# Designing a minibinder against the JmjC domain of JMJD7

The target, the JmjC domain of Drosophila melanogaster JMJD7: IQKQNSNLSVDLPELAADLRVSDLDFAQQSFNKPPDAVNFWLGDERAVTSMHKDPYENVYCVISGHKDFVLIPPHQLSCVPRGIYPTGVYKTSDSGQFYIEPLRDEEGSDQFTEWVSVDPLSPDLAKYPEYARAKPLKVRVHAGDILYLPNYWFHHVSQSHKCIAVNFWYDLDYDSRYCYYRMLEQM

The starting binder, 67 residues long: DDDDDYVYDIEFTIPDDDDDDDDDITVYIRIYDYGDDIEIIIILQLPGGGNIIIVMSYTEEELRRLR

This is the structural model for those sequences.
């Protein structure tokens, strides 16, 4: 089981207590609202989330193990080759990270979703020479760490053995720069 | 040379709570300067353990808008 929407506090009270200390305080001060979604992840090295972006502010909390992120800022969009995939291929052993495909965009089975077609861990620059201009950031998030991933940042996620993590999505329609400024004030 | 863009590391400590030395937060900032783009990683090392990692990036256009 790699994903549960909401109810972390019901299933894993010890982890919820740890998360409240570190991530609820940070997120509450920054966004001043509850998260729009809470997703739970449990997996191992075989669970790799292919590179994609989400329209949500994202706070990743790693509870056990570690996650390895390859991040590309959204303004480097032209350097990131993307393919179009039918929505129905999505669910079998998909991302394991979170679940925001335009799948429910009309329930149309012929709907297509956009995914990054280059493998950022082993990029085929002969096939995708535009990726050579990308400037990926590589970040390892250890147990006890929190990653704030701004909306629309491309991310590819791999992980260690028996990794446990939770991420929080925030749907902000306004001034994310204001929220960022508020975080700097807490320093 | 071009692949060896500039990297800057900054470290400092912020007192958290006025009364408690043990609650200091250590801030690590790494800046990757690619000329047209800047990528920044900020790590806040909390006194209880664990880090908060924040990623930011600025383009030439965004920097111009700040003027």
């Amino acid at each position: 089981i790699q994903k549960q929407n909401s109810n972390l506090s019901v299933d894993l009270p010890e982890l919820a207590a740890d998360l409240r200390v570190s991530d609820l305080d940070f997120a509450q001060q920054s966004f001043n609202k509850p998260p729009d979604a809470v997703n739970f992840w449990l997996g191992d090295e075989r669970a790799v989330t292919s590179m994609h972006k989400d329209p949500y502010e994202n706070v990743y909390c790693v509870i056990s193990g570690h996650k390895d992120f390859v991040l590309i800022p959204p303004h480097q969009l032209s350097c990131v080759p993307r393919g179009i995939y039918p929505t129905g291929v999505y669910k079998t052993s998909d991302s394991g990270q979170f679940y925001i495909e335009p799948l429910r965009d009309e329930e149309g089975s012929d709907q297509f979703t956009e995914w990054v077609s280059v493998d950022p861990l082993s990029p085929d620059l002969a096939k995708y020479p535009e990726y050579a201009r990308a400037k990926p950031l590589k970040v390892r998030v250890h147990a006890g760490d929190i990653l704030y991933l701004p909306n629309y940042w491309f991310h590819h996620v791999s992980q260690s053995h028996k990794c446990i993590a939770v991420n929080f999505w925030y749907d902000l329609d306004y001034d994310s720069r204001y929220c960022y400024y508020r975080m700097l004030e807490q320093m | 040379d071009d692949d060896d863009d500039y990297v800057y590391d900054i470290e400092f400590t912020i007192p958290d709570d006025d009364d408690d030395d043990d609650d200091d937060i250590t801030v690590y900032i790494r800046i990757y300067d690619y000329g047209d783009d800047i990528e920044i990683i900020i790590i806040l090392q909390l006194p209880g353990g664990g880090n908060i990692i924040i990623v930011m990036s600025y383009t030439e256009e965004e920097l111009r808008r700040l003027r």

The site centres on a target strand containing Ile146 and Tyr148, which pairs through backbone hydrogen bonds with the binder's fourth strand. The binder also covers a hydrophobic patch around target Pro73, Leu137 and Trp153, bordered by His75, Gln76 and Lys135, and reaches the largely helical stretch from Arg177 to Met187.

All structures and binding outcomes here are predicted by computation, and none has been measured. Every substitution is in the binder, and every residue numbered above 67 is the target's. Each round starts from the best design so far, the parent sequence, which changes only when a variant ranks better.

## Round 1: tyrosine 34 to aspartate

Tyr34, in a binder loop, rests against target Lys135. What happens when a negative charge replaces the ring?

Prediction: The variant ranks worse. Asp34 hardly reaches the lysine, and binder Glu39 and Ile41 lose packing against Lys135 and Leu137, although binder Asp3 gains a salt bridge to Lys135. The ring probably supports the lysine's long carbon chain in a way that short aspartate cannot.

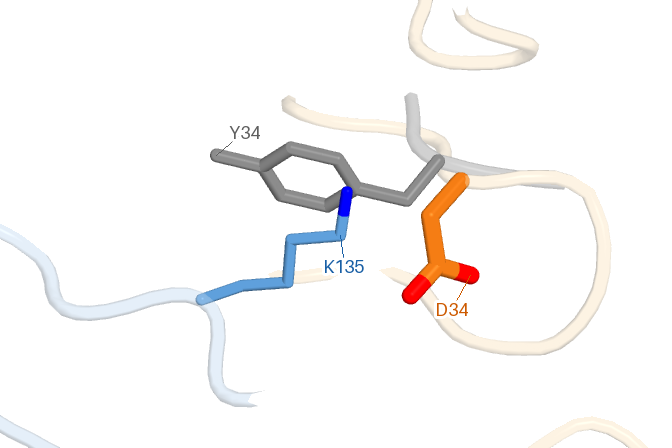
Tyrosine 34 to aspartate beside target Lys135, with the old side chain gray, the new one orange and the target blue. Only one of the repeated predictions is pictured each time, with dashes for its possible hydrogen bonds; the discussion ignores those that don't recur across predictions.

## Round 2: glutamate 39 to tyrosine

On the third strand, Glu39 touches target Pro73, Lys135 and Leu137 and hydrogen-bonds to Gln76. How does an aromatic residue fare here?

Prediction: It scores about level with the parent sequence. Tyr39 keeps the Gln76 bond and adds one to the Lys135 backbone, but leaves Leu137. The gains and losses may cancel.

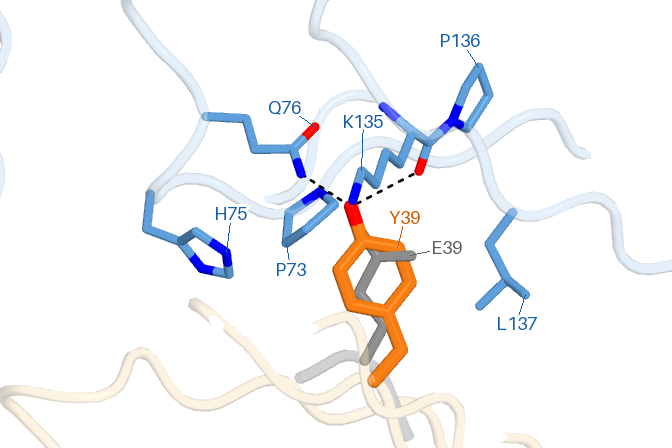
Glutamate 39 to tyrosine among target Pro73, Gln76, Lys135 and Leu137.

## Round 3: aspartate 21 to proline, serine 57 to alanine

Loop residue Asp21 has no stable target contact, while Ser57, on the fourth strand, lies against Pro73 and Trp153 and hydrogen-bonds to His75. What follows from stiffening the loop and removing the hydroxyl?

Prediction: The ranking is essentially unchanged. Ala57 keeps both packing partners, and binder Asp37 now bonds to His75, so the hydroxyl appears dispensable.

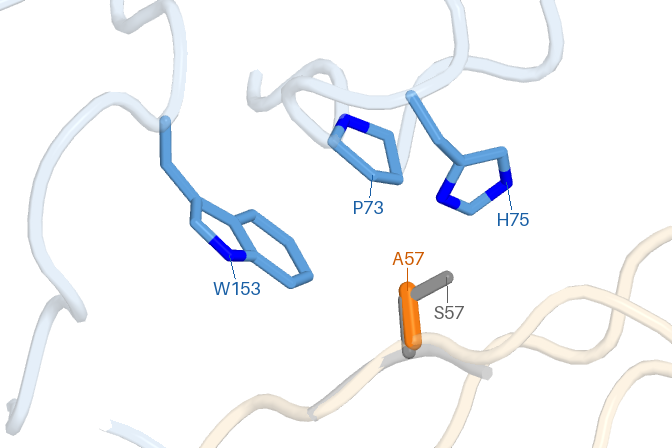
Serine 57 to alanine with target Pro73, His75 and Trp153.

## Round 4: aspartate 37 to threonine

Asp37, on the third strand, leans on target His75. Does its charge matter?

Prediction: By the model, binding is about as likely as before. Thr37 makes the same contact, which suggests that His75 does not require an acidic neighbour.

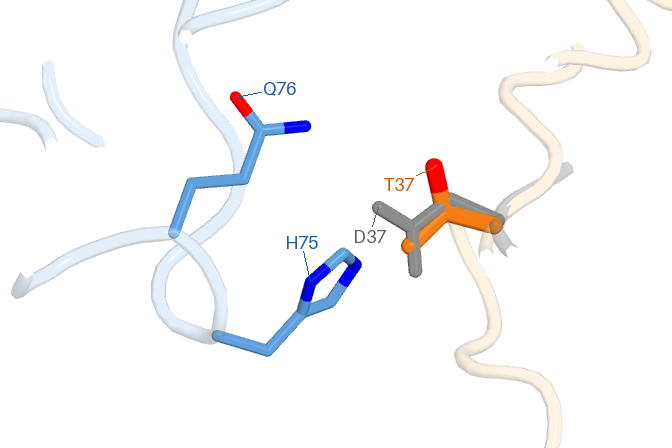
Aspartate 37 to threonine near target His75 and Gln76.

## Round 5: methionine 56 to phenylalanine, serine 57 to histidine, threonine 59 to serine

Along the fourth strand, Met56 touches target Tyr180, Ser57 meets Pro73, His75 and Trp153, and Thr59 touches His75. How does this stretch respond to two rings and one lost methyl group?

Prediction: The variant scores far below the parent sequence. The binder can no longer be placed reliably, so its new contacts are unknown. Histidine may crowd a space that accepts serine and alanine, but the three effects cannot be separated.

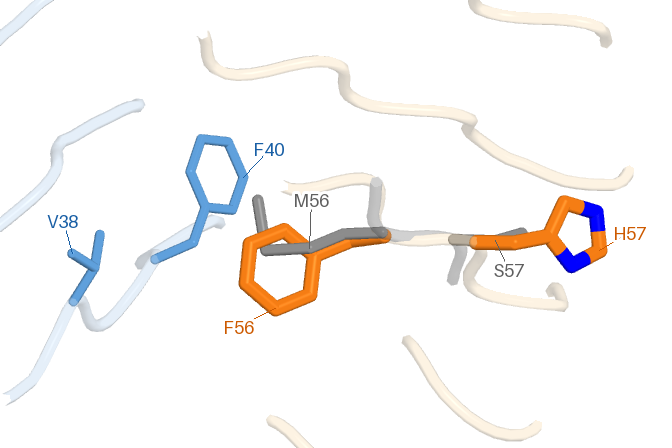
Serine 57 to histidine and methionine 56 to phenylalanine, with the old binder overlaid on the new pose and target Val38 and Phe40 drawn.

## Round 6: aspartate 5 to tyrosine, glycine 50 to histidine

Loop residue Asp5 grazes target Lys135, and Gly50, on the fourth strand, only brushes Gly144 and Asp145. What do larger side chains do here?

Prediction: The design ranks about the same. His50 lies against Gly144 and bonds to its backbone, while Tyr5 finds no lasting partner. Position 50 seems to have room for a side chain.

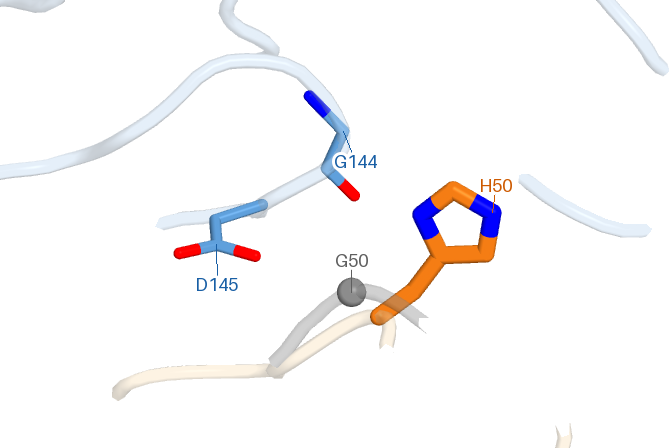
Glycine 50 to histidine beside target Gly144 and Asp145.

## Round 7: methionine 56 to glutamate, leucine 66 to methionine

Met56 rests on target Tyr180, and Leu66, in the binder's helix, has no regular partner. Does position 56 need to be hydrophobic?

Prediction: The pair scores level with the parent sequence. Glu56 instead touches and hydrogen-bonds to Tyr181, and Met66 makes no stable contact. One tyrosine contact plausibly stands in for the other.

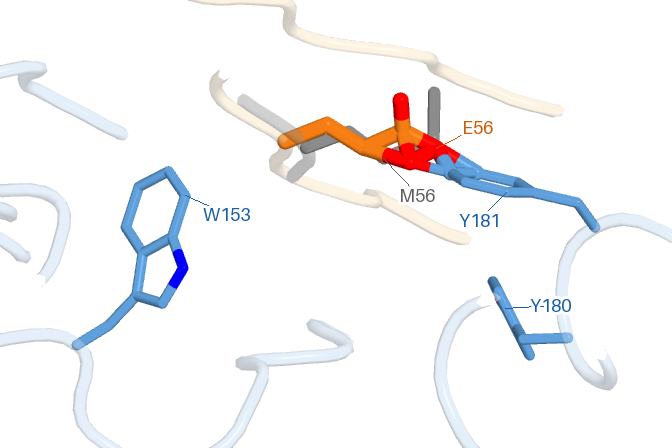
Methionine 56 to glutamate with target Trp153, Tyr180 and Tyr181.

## Round 8: asparagine 51 to tyrosine, serine 57 to tryptophan

Asn51 hydrogen-bonds to target Asp145 and pairs its backbone with Ile146, while Ser57 sits against Pro73 and Trp153. What if both fourth-strand positions become aromatic?

Prediction: By the model, this variant is far less likely to bind, and no dependable arrangement emerges. As in round 5, a ring occupies position 57, so crowding there is a reasonable inference, though Tyr51 may contribute.

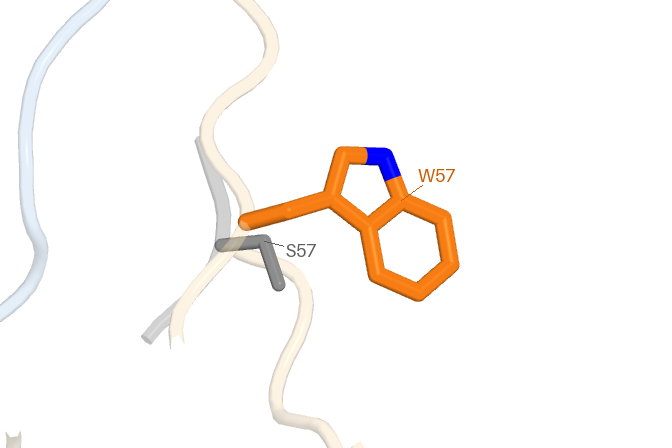
Serine 57 to tryptophan, with the old binder overlaid on the new pose.

## Round 9: glutamate 39 to isoleucine, methionine 56 to glutamate

Glu39 contacts target Pro73, Gln76, Lys135 and Leu137, and Met56 contacts Tyr180. What happens when the acidic and hydrophobic characters trade places?

Prediction: The ranking holds about steady. Ile39 retains only Pro73, Glu56 lies against Tyr180, and binder Asp37 picks up a bond to Gln76. That neighbour may make up for the lost polar contact.

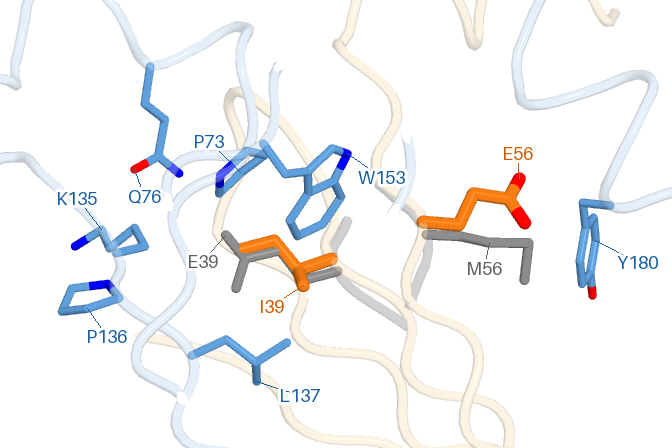
Glutamate 39 to isoleucine and methionine 56 to glutamate, with target Pro73, Gln76, Leu137 and Tyr180.

## Round 10: glutamate 39 to aspartate, methionine 56 to arginine

Again Glu39 spans target Pro73 to Leu137, and Met56 meets Tyr180. What about a shorter acid and a positive charge?

Prediction: There is no clear change in rank. Asp39 keeps only Leu137, and Arg56 comes near the like charge of Arg177. A new hydrogen bond from binder Glu62 to His75 may compensate, or these two positions may simply be permissive.

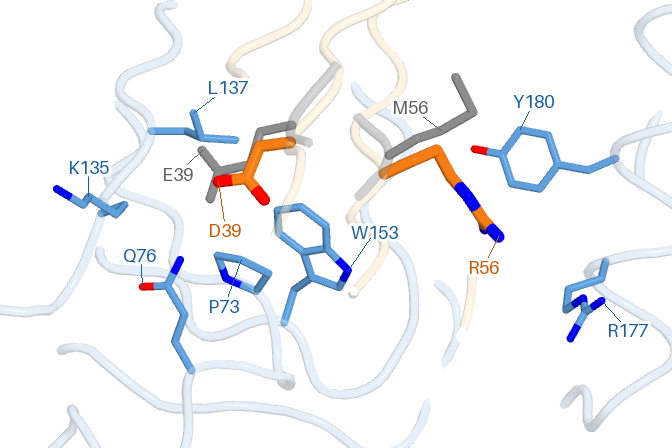
Glutamate 39 to aspartate and methionine 56 to arginine, with target Gln76, Leu137, Arg177 and Tyr180.

## Round 11: asparagine 51 to glutamine

Asn51 bonds to target Asp145 through both side chain and backbone, and to Ile146 through its backbone. Does one extra methylene matter?

Prediction: The variant scores about the same. Gln51 loses the side-chain bond but keeps the backbone bonds, which are probably the important ones.

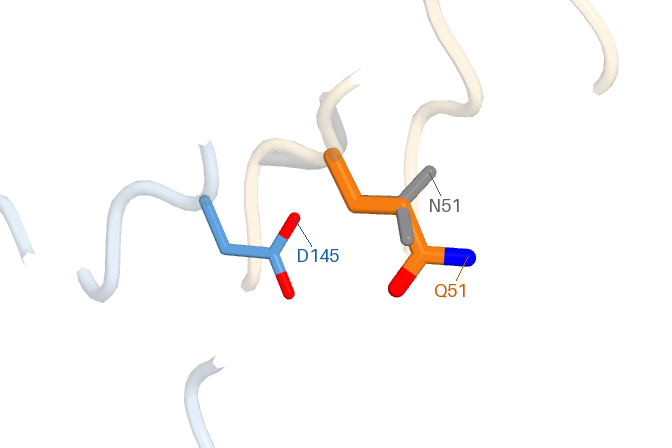
Asparagine 51 to glutamine beside target Asp145.

## Round 12: glycine 50 to aspartate

Gly50 makes only glancing contact with target Gly144 and Asp145. How is a small acid received?

Prediction: It ranks far worse, and the binder has no trustworthy placement. Since histidine is tolerated in round 6, size alone is an unlikely cause. Repulsion from Asp145, right beside the strand pairing, fits both results.

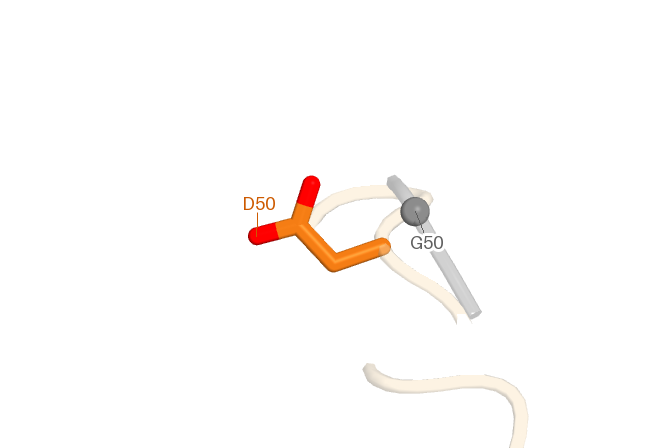
Glycine 50 to aspartate, with the old binder superimposed on the new pose.

## Round 13: isoleucine 38 to valine, leucine 66 to methionine

Neither Ile38 on the third strand nor Leu66 in the helix touches the target consistently. Do conservative substitutions register there?

Prediction: The pair scores slightly above the parent sequence, and both are carried forward. Neither new residue gains a stable contact, so the interface does not explain the result.

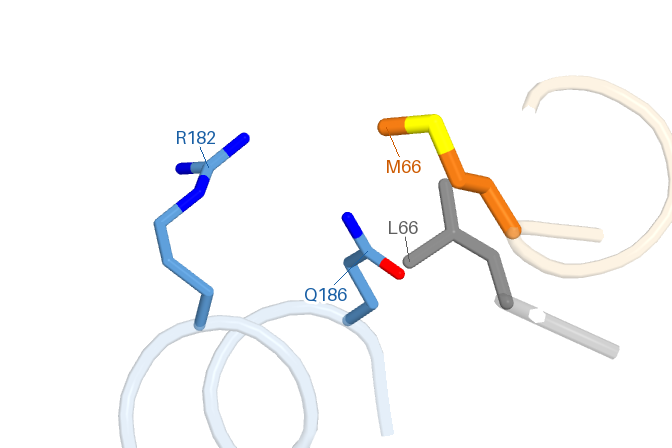
Leucine 66 to methionine with target Arg182 and Gln186.

## Round 14: aspartate 37 to serine

In the new parent sequence, Asp37 rests on target His75 and hydrogen-bonds to it and to Gln76. What does a smaller, neutral residue do?

Prediction: The design ranks slightly better, and Ser37 joins the parent sequence. It loses both bonds and only skims His75, so the contacts do not account for the gain. Exposed hydrogen bonds compete with water and may be worth little here.

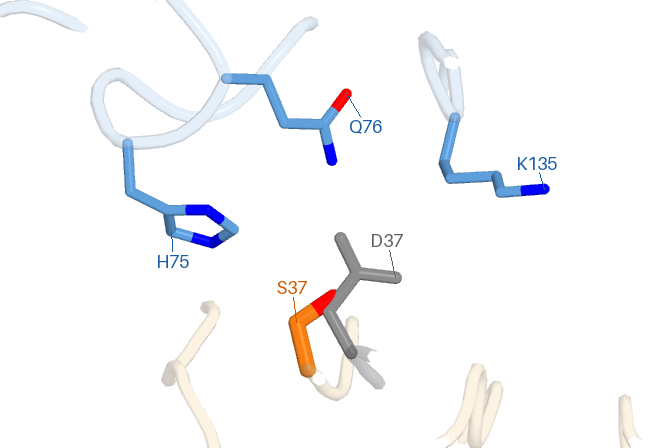
Aspartate 37 to serine near target His75, Gln76 and Lys135.

## Round 15: aspartate 17 to lysine, aspartate 21 to proline

Both aspartates lie in an acidic binder loop and have no lasting target partner. What comes of reversing one charge and adding a proline?

Prediction: The variant scores below the parent sequence. Neither new residue engages the target, and a new salt bridge from binder Asp5 to Lys135 does not explain a decline. Altered loop shape is one possibility.

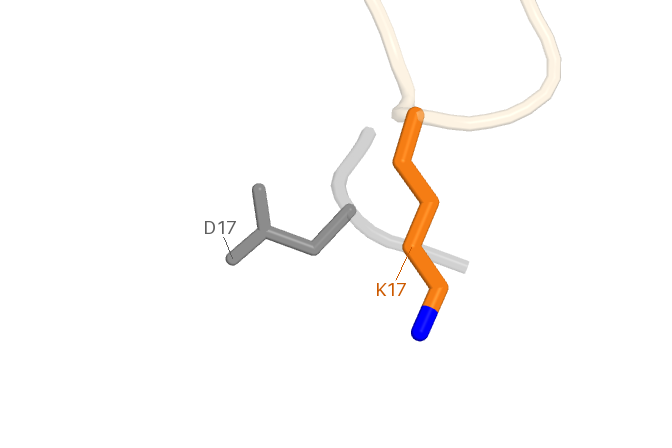
Aspartate 17 to lysine, with no target residue near enough to draw.

## Round 16: serine 37 to alanine

Ser37 just reaches target His75. Is its hydroxyl contributing?

Prediction: The two designs rank about equally, so serine stays. Ala37 touches His75 just as lightly, suggesting that the hydroxyl adds little.

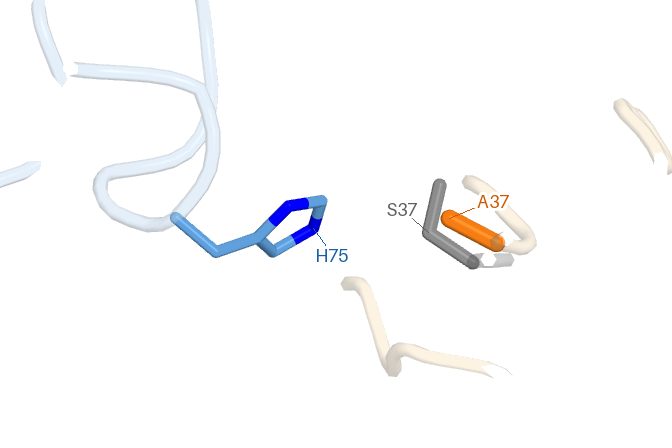
Serine 37 to alanine beside target His75.

## Round 17: isoleucine 29 to glutamate, isoleucine 42 to threonine, serine 57 to alanine

Ile29 and Ile42, on the second and third strands, lack stable target contacts. Ser57 touches Pro73 and Trp153 and bonds to His75. What if two positions turn polar and the third loses its hydroxyl?

Prediction: By the model, the variant is more likely to bind, and all three substitutions enter the parent sequence. Thr42 rests on Tyr180, Glu29 grazes it, and Ala57 keeps Pro73 and Trp153. Binder Ile25 and Leu46 also reach Met187, and Leu44 reaches Leu184. Broader packing along the target's helix may explain the gain, but no single substitution can take the credit.

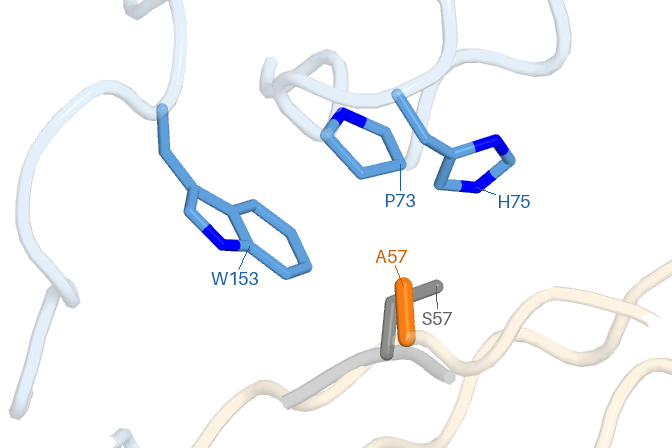
Serine 57 to alanine among target Pro73, His75 and Trp153.

## Round 18: leucine 46 to phenylalanine, isoleucine 54 to lysine

Leu46, on the third strand, touches target Met187, and Ile54, on the fourth, meets Tyr148, Tyr180 and Met183. How do a ring and a charge fare?

Prediction: The design ranks slightly worse. Phe46 leaves Met187, Lys54 keeps only Tyr148, and binder Ile25, Thr42 and Leu44 lose their recently gained contacts. This surface seems to prefer aliphatic partners, though either substitution could be responsible.

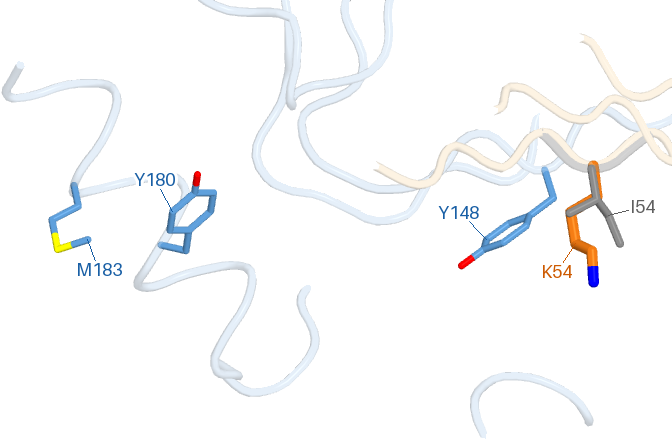
Isoleucine 54 to lysine with target Tyr148, Tyr180 and Met183.

## Round 19: threonine 42 to isoleucine

Thr42 lies against target Tyr180. What happens when the original residue returns, with Glu29 and Ala57 still in place?

Prediction: It scores about level, so threonine stays. Ile42 also meets Tyr180, which suggests that either branched side chain serves and that the gain in round 17 does not depend on threonine.

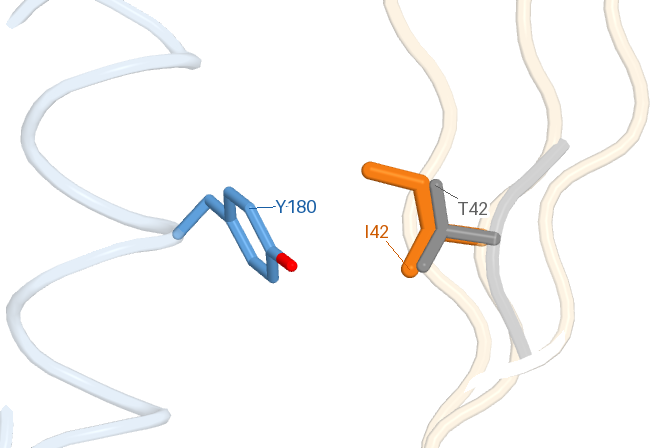
Threonine 42 to isoleucine beside target Tyr180.

## What does this target want from a binder?

The best design overall comes from round 17: DDDDDYVYDIEFTIPDDDDDDDDDITVYERIYDYGDSVEIITILQLPGGGNIIIVMAYTEEELRRMR

It carries Glu29, Ser37, Val38, Thr42, Ala57 and Met66. It ranks far better than the start, although its predicted interface is only moderately confident.

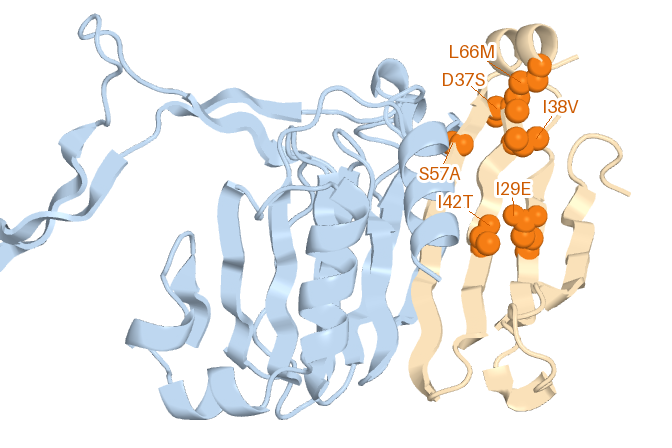
The final complex, with the target pale blue, the binder pale orange and side chains that differ from the start as orange spheres.

The predictions favor a binder strand whose backbone, at positions 51 and 53, pairs with target Ile146 and Tyr148, with hydrophobic side chains on both faces. On one face, binder Ile53 and Val55, neither varied here, cover Val139, Leu147, Leu71 and Trp153. On the other, Ile52 and Ile54 join Ile25, Thr42, Leu44 and Leu46 from neighbouring strands to cover the stretch from Tyr180 to Met187.

They also favor tyrosine over aspartate at position 34, against Lys135, and serine or alanine at 57, against Pro73 and Trp153. A small neutral residue has a slight edge at 37, while 39 and 56 accept varied chemistry. The clearest thing to avoid is aspartate at 50, beside Asp145. On the less direct evidence of combined substitutions, the predictions also disfavor rings at 57, phenylalanine at 46 together with lysine at 54, and lysine at 17 together with proline at 21.